# A minibinder against the glycine betaine/L-proline ABC transporter ATPase subunit

A tyrosine stands at one end of a helical surface on the target, the glycine betaine/L-proline ABC transporter ATPase subunit from Enterobacteriaceae, with leucines and charged side chains nearby. All structures and binding effects here were computed, and none is an experimental finding.

Target: MQAGDVTDQQPTITVQRSTPLQEAFATMDDNDMRSVTVVDEDGKPLGFVKRREARGATGRCEEMLHTFKVTGKAEENLRVVLSKLYEHNTVWMPIVDEEGRYSGEISQDYIADYLSSGRTRRRLNP

Starting binder: QDEDDIEFFEYLVEIIFEFLEDGLDKRFIMSFMKKVVKKYAKRGGLNPKLKKKILKALQEVIDENQ

Here is the predicted structure of the unmutated complex.
Amino acid sequence: MQAGDVTDQQPTITVQRSTPLQEAFATMDDNDMRSVTVVDEDGKPLGFVKRREARGATGRCEEMLHTFKVTGKAEENLRVVLSKLYEHNTVWMPIVDEEGRYSGEISQDYIADYLSSGRTRRRLNP
Amino acid sequence: QDEDDIEFFEYLVEIIFEFLEDGLDKRFIMSFMKKVVKKYAKRGGLNPKLKKKILKALQEVIDENQ
């Protein structure tokens, strides 16, 4: 099982580096998100903005970026993903495709949801 | 059904062994497994007594294979 199997089941919502912080806040508020990933023109993740900090803020998202502690790849095994989350003391991280484009986020909770479904559509992977 | 619950338990044990081989902290592994079991139970799986027995068995597997 790979990170991409989990991220494919989640909506992907991002904002651009030039997006006004008030617009990013509205996006997070409308979607009940605590943070939102900020991408560049090529769709590559630059960092994220927190909802609380974007509230009433002026300027663009690139001015209030938080950096990711760690990034995962869609082809990485879920065990590797969990190890990364643990080792970097973070609850979530962005997932990128082969071109480095943001393809979603993953968390312990999303992985637990996936595993608890009891459904495997593929053969057991080593 | 009972067969699904057994398969689920065996699947979690496999994951535990892989986590231990990777050197993940035992407390982290157990905490994560509790989360998975709780979500599985909410989907109409385990009764509370069976849930408790499964969690205890998972903890024992983790403790015995350090």

The 66-residue binder laid two helices across that surface. The first met the target's M1, R79 and L115, the connecting loop met S83 and Y86, and the second ran from Y86 to S117. Apart from M1, every target residue named here is numbered above 66. Each mutant was built on, and compared with, the best design so far, called the reference.

## E14→F + L24→Y + F28→I + K39→I

The binder's E14 had no steady partner, L24 touched S83, F28 lay against L82, Y86 and Q108, and K39 paired with D109 and D113. Together, the changes severely impaired predicted binding. No reliable pose emerged. Isoleucine cannot form the lysine's salt bridges, but any of the changes could have contributed.

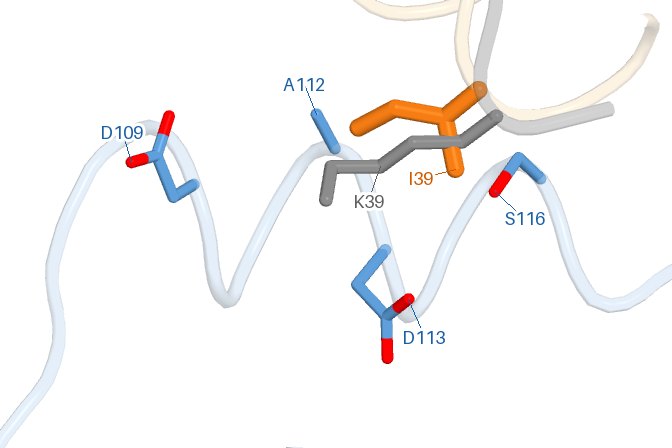
K39→I beside the target's D109, A112, D113 and S116, with the old side chain gray, the new one orange and target residues blue. Here and below, any dashes link polar atoms that lie close in one sampled model; some don't hold up in repeat predictions, and the text doesn't count them.

## L24→M + K35→L

L24 rested on the target's S83, and K35 on Q108 and A112. Binding was expected to increase, and this mutant became the reference. M24 added contact with L82, L35 stayed on A112, and the binder's E7 gained a salt bridge to R122. Flexible methionine and nonpolar leucine plausibly suited these small hydrophobic surfaces, though neither was tested alone.

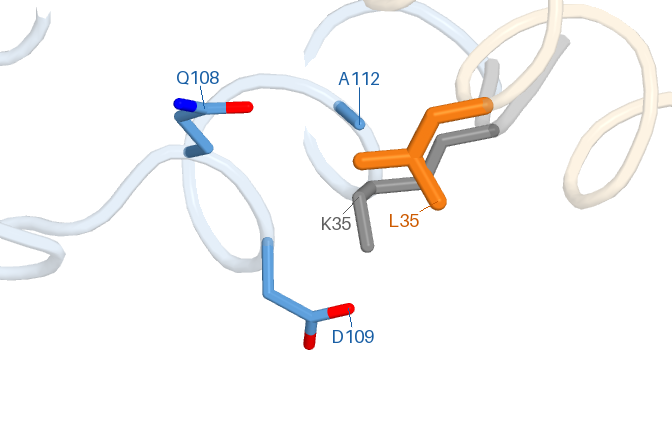
K35→L near the target's Q108, D109 and A112.

## F28→Y + K39→N

F28 spanned the target's L82, Y86 and Q108, while K39 bridged D109 and D113. The predicted verdict was a loss. Y28 kept only Y86, and the short, neutral N39 merely grazed the aspartates, so lost charge pairing was a plausible cause.

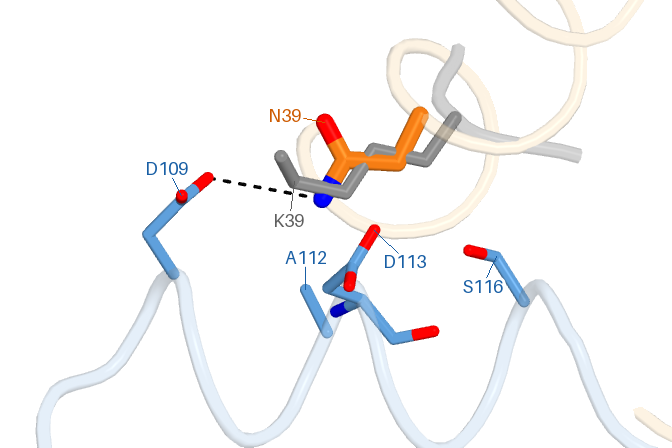
K39→N near the target's D109 and D113.

## F19→W + M24→R

F19 sat against the target's R79 and L82, and M24 against L82 and S83. The pair likely disfavored complex formation, and strongly. The model found no dependable placement. Extra bulk beside L82 and a positive charge near R79 were both possible culprits.

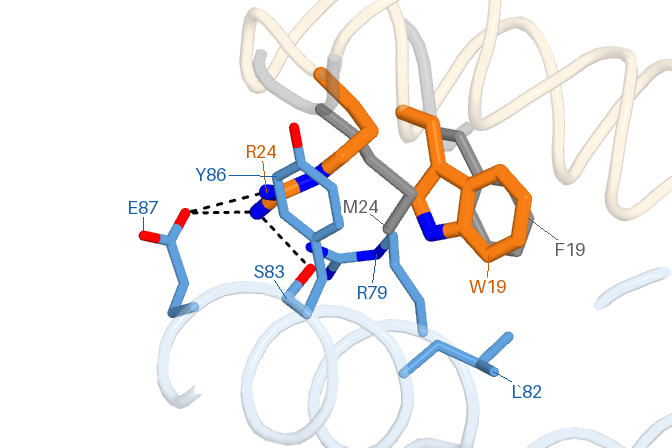
F19→W + M24→R around the target's R79, L82, S83 and Y86.

## E10→R + L35→F

E10 made no lasting contact, and L35 touched the target's A112. Swapped into the reference, the changes weakened predicted binding. R10 found no partner either, while F35 touched D109 as well as A112, and the E7–R122 bridge disappeared. An aromatic ring may have been a poor neighbor for the aspartate.

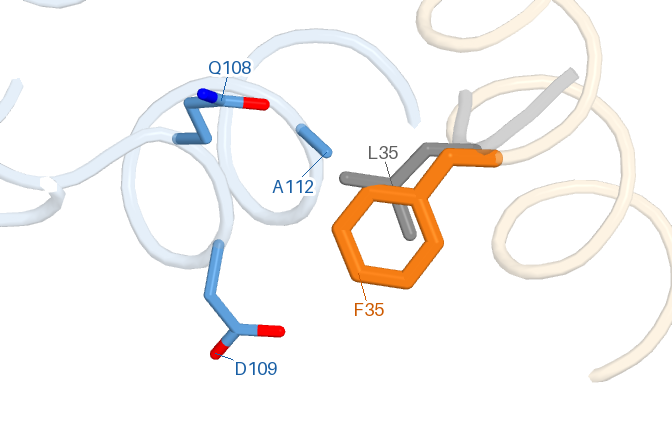
L35→F near the target's D109 and A112.

## F19→Y + M24→H

F19 and M24 shared the target's L82, flanked by R79 and S83. Binding was expected to fall below the reference. Y19 kept the old ring's partners, whereas H24 hydrogen-bonded to S83 but left L82. The new polar contact perhaps failed to repay the lost nonpolar packing.

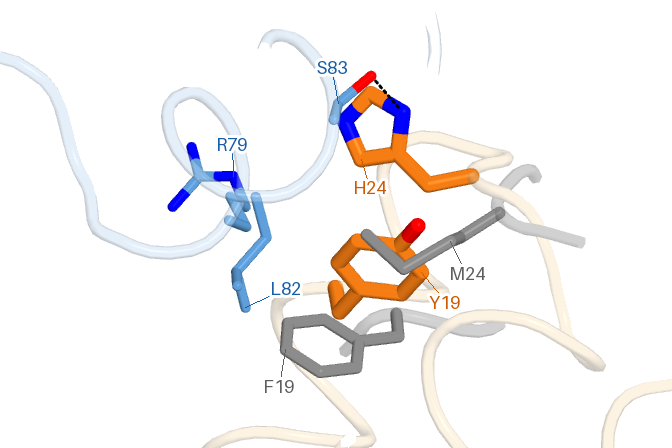
F19→Y + M24→H beside the target's R79, L82 and S83.

## E7→H + E18→I + D25→E + F28→W

The binder's E7 paired with R122, E18 brushed R79, D25 touched Y86, and F28 met L82, Y86 and Q108. The prediction came out as a loss. I18 settled against R79 and W28 against Y86 and E87, but H7 and E25 had no steady partners. The cost could not be pinned on one change.

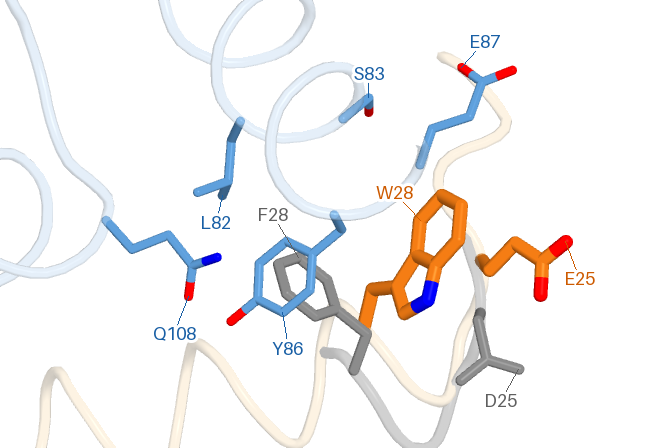
D25→E + F28→W around the target's L82, Y86, E87 and Q108.

## F19→W + F32→V

F19 contacted the target's R79 and L82, and F32 covered L82, I111, A112 and L115. These changes likely disfavored the complex. W19 extended to L115, but V32 reached only L82 and Q108. Valine was probably too small to cover this hydrophobic patch.

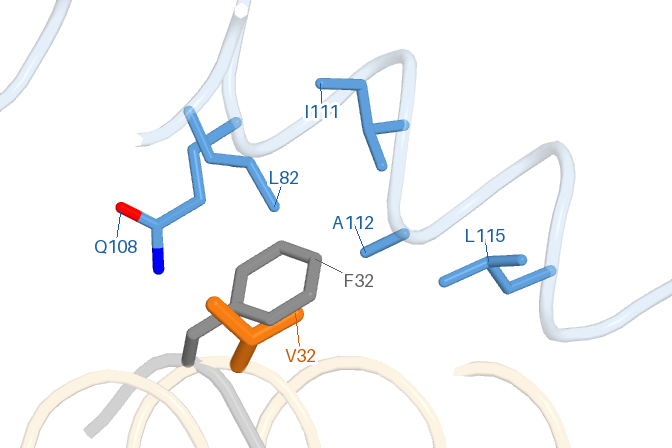
F32→V among the target's L82, Q108, I111, A112 and L115.

## F28→R + K39→R

F28 lay on the target's L82, Y86 and Q108, and K39 both packed against and paired with D109 and D113. The substitutions impaired modelled binding. R28 retained only Y86, while R39 kept the salt bridges without the packing, including that on A112. Preserving the charge was apparently not enough in this combination.

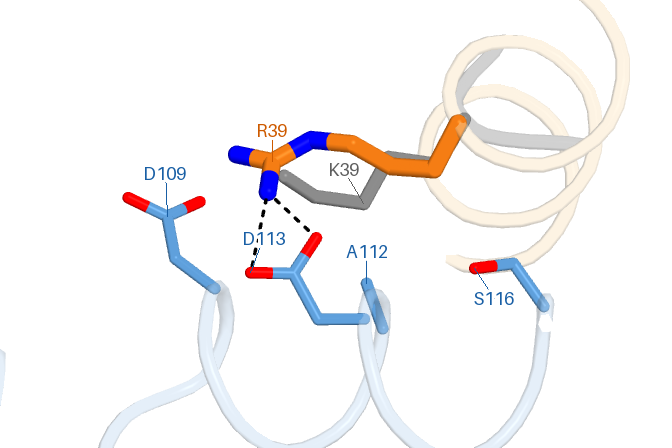
K39→R near the target's D109, A112 and D113.

## F8→S + F19→Q

F8 skimmed the target's L115 and S116, while F19 leaned on R79 and L82. Binding was expected to drop sharply. S8 only grazed G118 and T120. Q19 hydrogen-bonded to the R79 backbone but gave up L82, and the binder's D22 lost its bridge to R79. A polar amide seemed a poor substitute for a ring against leucine.

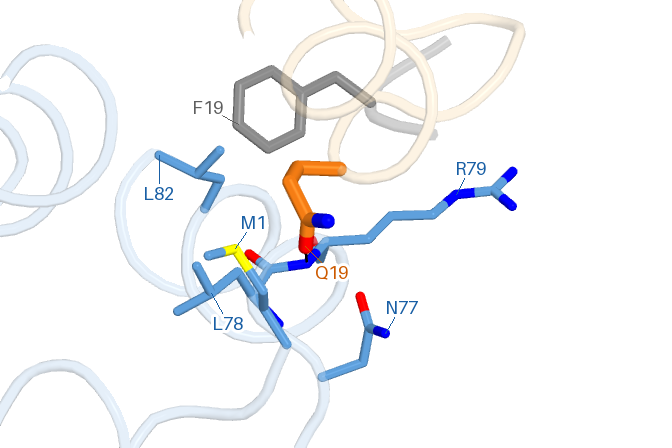
F19→Q near the target's L78, R79 and L82, with the old binder laid onto the new pose.

## E18→K + F19→G

E18 lay at the edge of the target's R79, and F19 covered R79 and L82. The computed verdict was a large loss. K18 touched R79, bringing like charges together, and G19 held nothing. Glycine presumably left L82 less well covered and may also have loosened the helix.

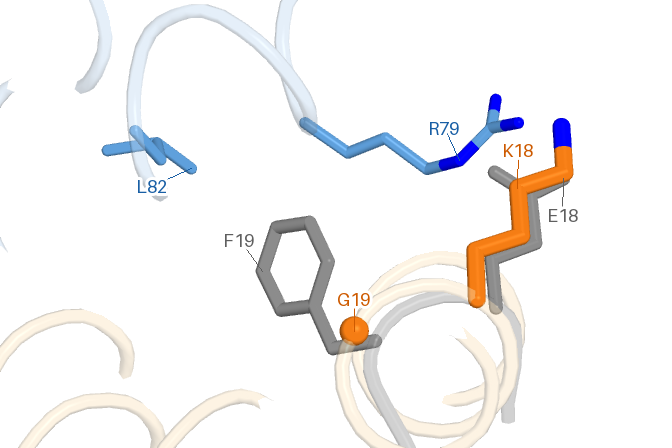
E18→K + F19→G beside the target's R79 and L82.

## F19→R + L35→K

F19 lay against the target's R79 and L82, and L35 against A112. This combination likely worked heavily against complex formation. No trustworthy pose resulted. Since the starting binder had tolerated K35, suspicion fell on R19, a positive charge facing leucine and another arginine.

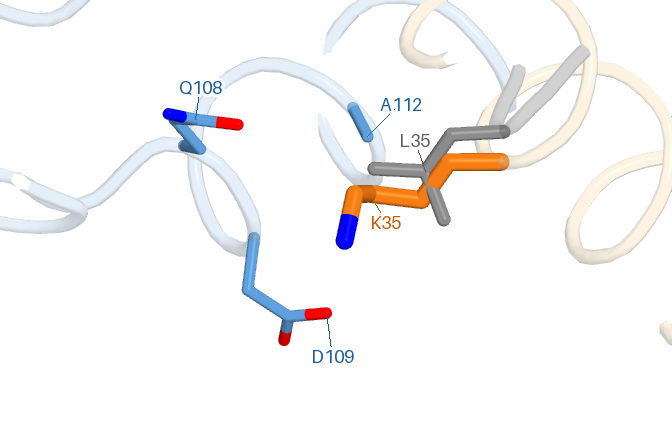
L35→K near the target's Q108, D109 and A112.

## Y11→F + D22→G

Y11 touched the target's M1, L115 and R121, and D22 formed a salt bridge with R79. The changes boosted predicted binding and were carried forward in a new reference. F11 kept M1 and L115 and exchanged R121 for T120, while G22 scarcely reached R79. Dropping the hydroxyl may have suited the nonpolar surroundings, but the contacts did not clearly explain the gain, especially as the E7–R122 bridge also went.

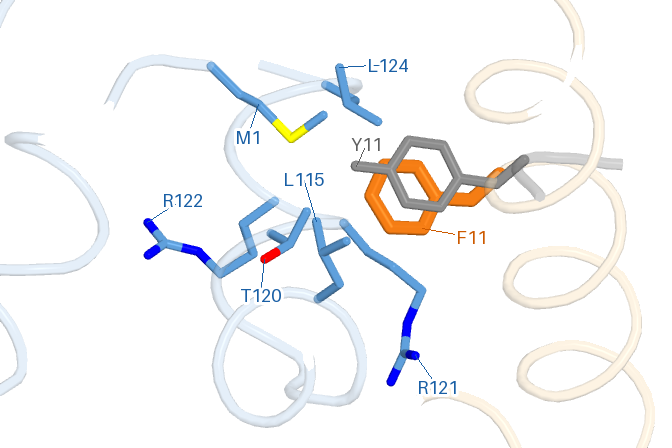
Y11→F among the target's M1, L115, T120 and R121.

## F11→E + F28→I

F11 rested on the target's M1, L115 and T120, and F28 on L82, Y86 and Q108. Binding was expected to decrease. E11 abandoned those partners for a salt bridge to R119, and I28 held only Y86. An exposed ion pair was probably worth less than a ring covering L115.

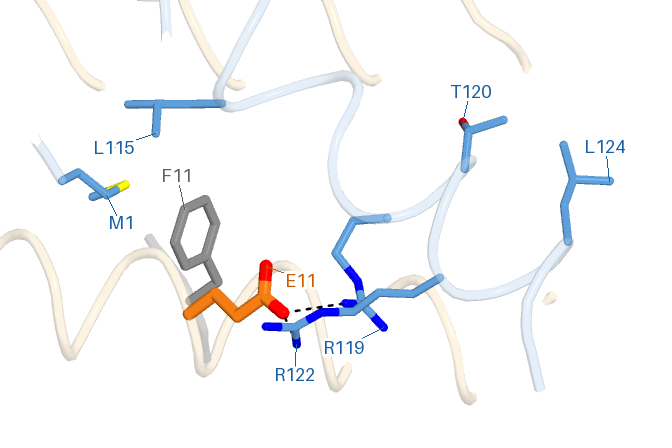
F11→E near the target's L115, R119 and T120.

## F28→H + Y40→W

F28 met the target's L82, Y86 and Q108, and Y40 touched S116. The predicted verdict was roughly neutral, so the reference stayed. H28 kept only Y86, W40 made glancing contact with S116, and F8 moved onto L115 and S116 as V36 left them. The wider reach of F28 thus looked dispensable, which cautioned against blaming it for earlier losses.

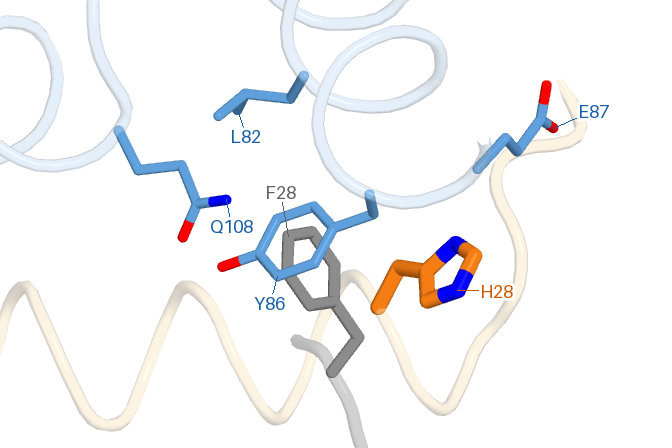
F28→H near the target's L82, Y86 and Q108.

## F8→Q + F28→H + F32→I + V36→T

F8 brushed the target's L115, S116 and R121, and F28 met L82, Y86 and Q108. F32 covered L82, I111, A112 and L115, and V36 touched A112, L115 and S116. The set likely favored complex formation, and all four changes were kept.

Q8 hydrogen-bonded to R121 and the L115 backbone, and the binder's D4 gained a bridge to R121. H28 stayed on Y86, and T36 retained the valine's partners. I32 held L82, Q108, I111 and A112, with a backbone hydrogen bond to Y86. The new polar network, and isoleucine's longer reach compared with valine, offered plausible explanations, though no change was isolated.

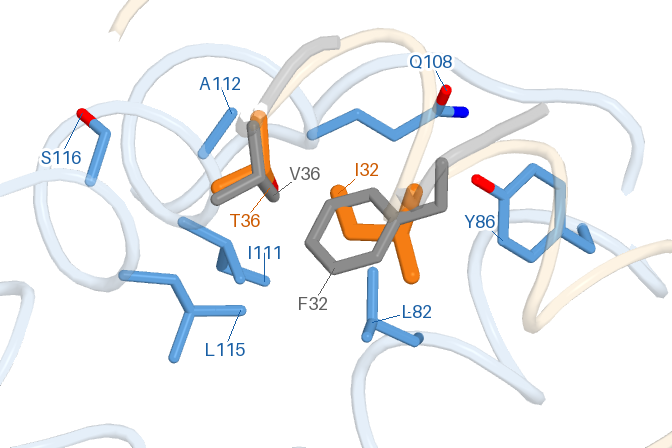
F32→I + V36→T along the target's L82, Y86, I111, A112, L115 and S116.

## The final design

That last mutant was the best overall, with a confidently modelled interface and far better predicted binding than the start. It carried F8→Q + Y11→F + D22→G + L24→M + F28→H + F32→I + K35→L + V36→T.

Final binder: QDEDDIEQFEFLVEIIFEFLEGGMDKRHIMSIMKLTVKKYAKRGGLNPKLKKKILKALQEVIDENQ

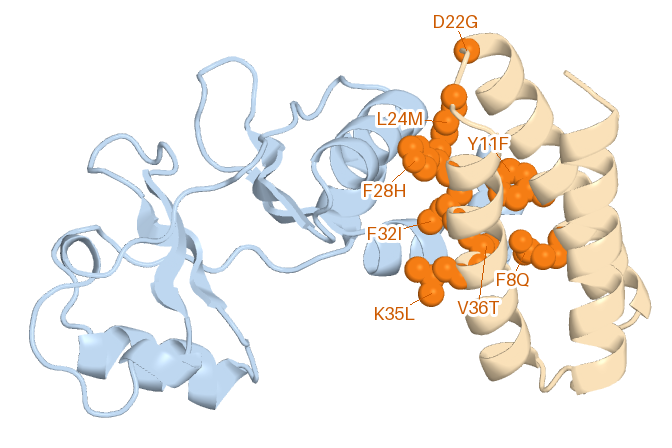
The whole final complex, with the target pale blue, the binder pale orange and side chains that differ from the start as orange spheres.

## What this target wants

The predictions favored a nonpolar center. On the binder, that meant F19 against L78, R79 and L82, F11 over L115, M24 beside L82 and Y86, I32 over L82, I111 and A112, and L35 on A112. Histidine at 28 sufficed to contact Y86, and threonine at 36 fitted beside A112, L115 and S116.

At the rim, they favored matched polar groups: the binder's K39 facing D109 and D113, R43 engaging D113 and S116, and Q8 and D4 meeting R121.

Above all, the predictions argued against replacing F19, since every mutant that did so fared worse. They also disfavored designs that replaced K39, put a charge at 11, made 24 polar or shrank 32 to valine. Because changes always came in groups, these remain inferences about individual positions.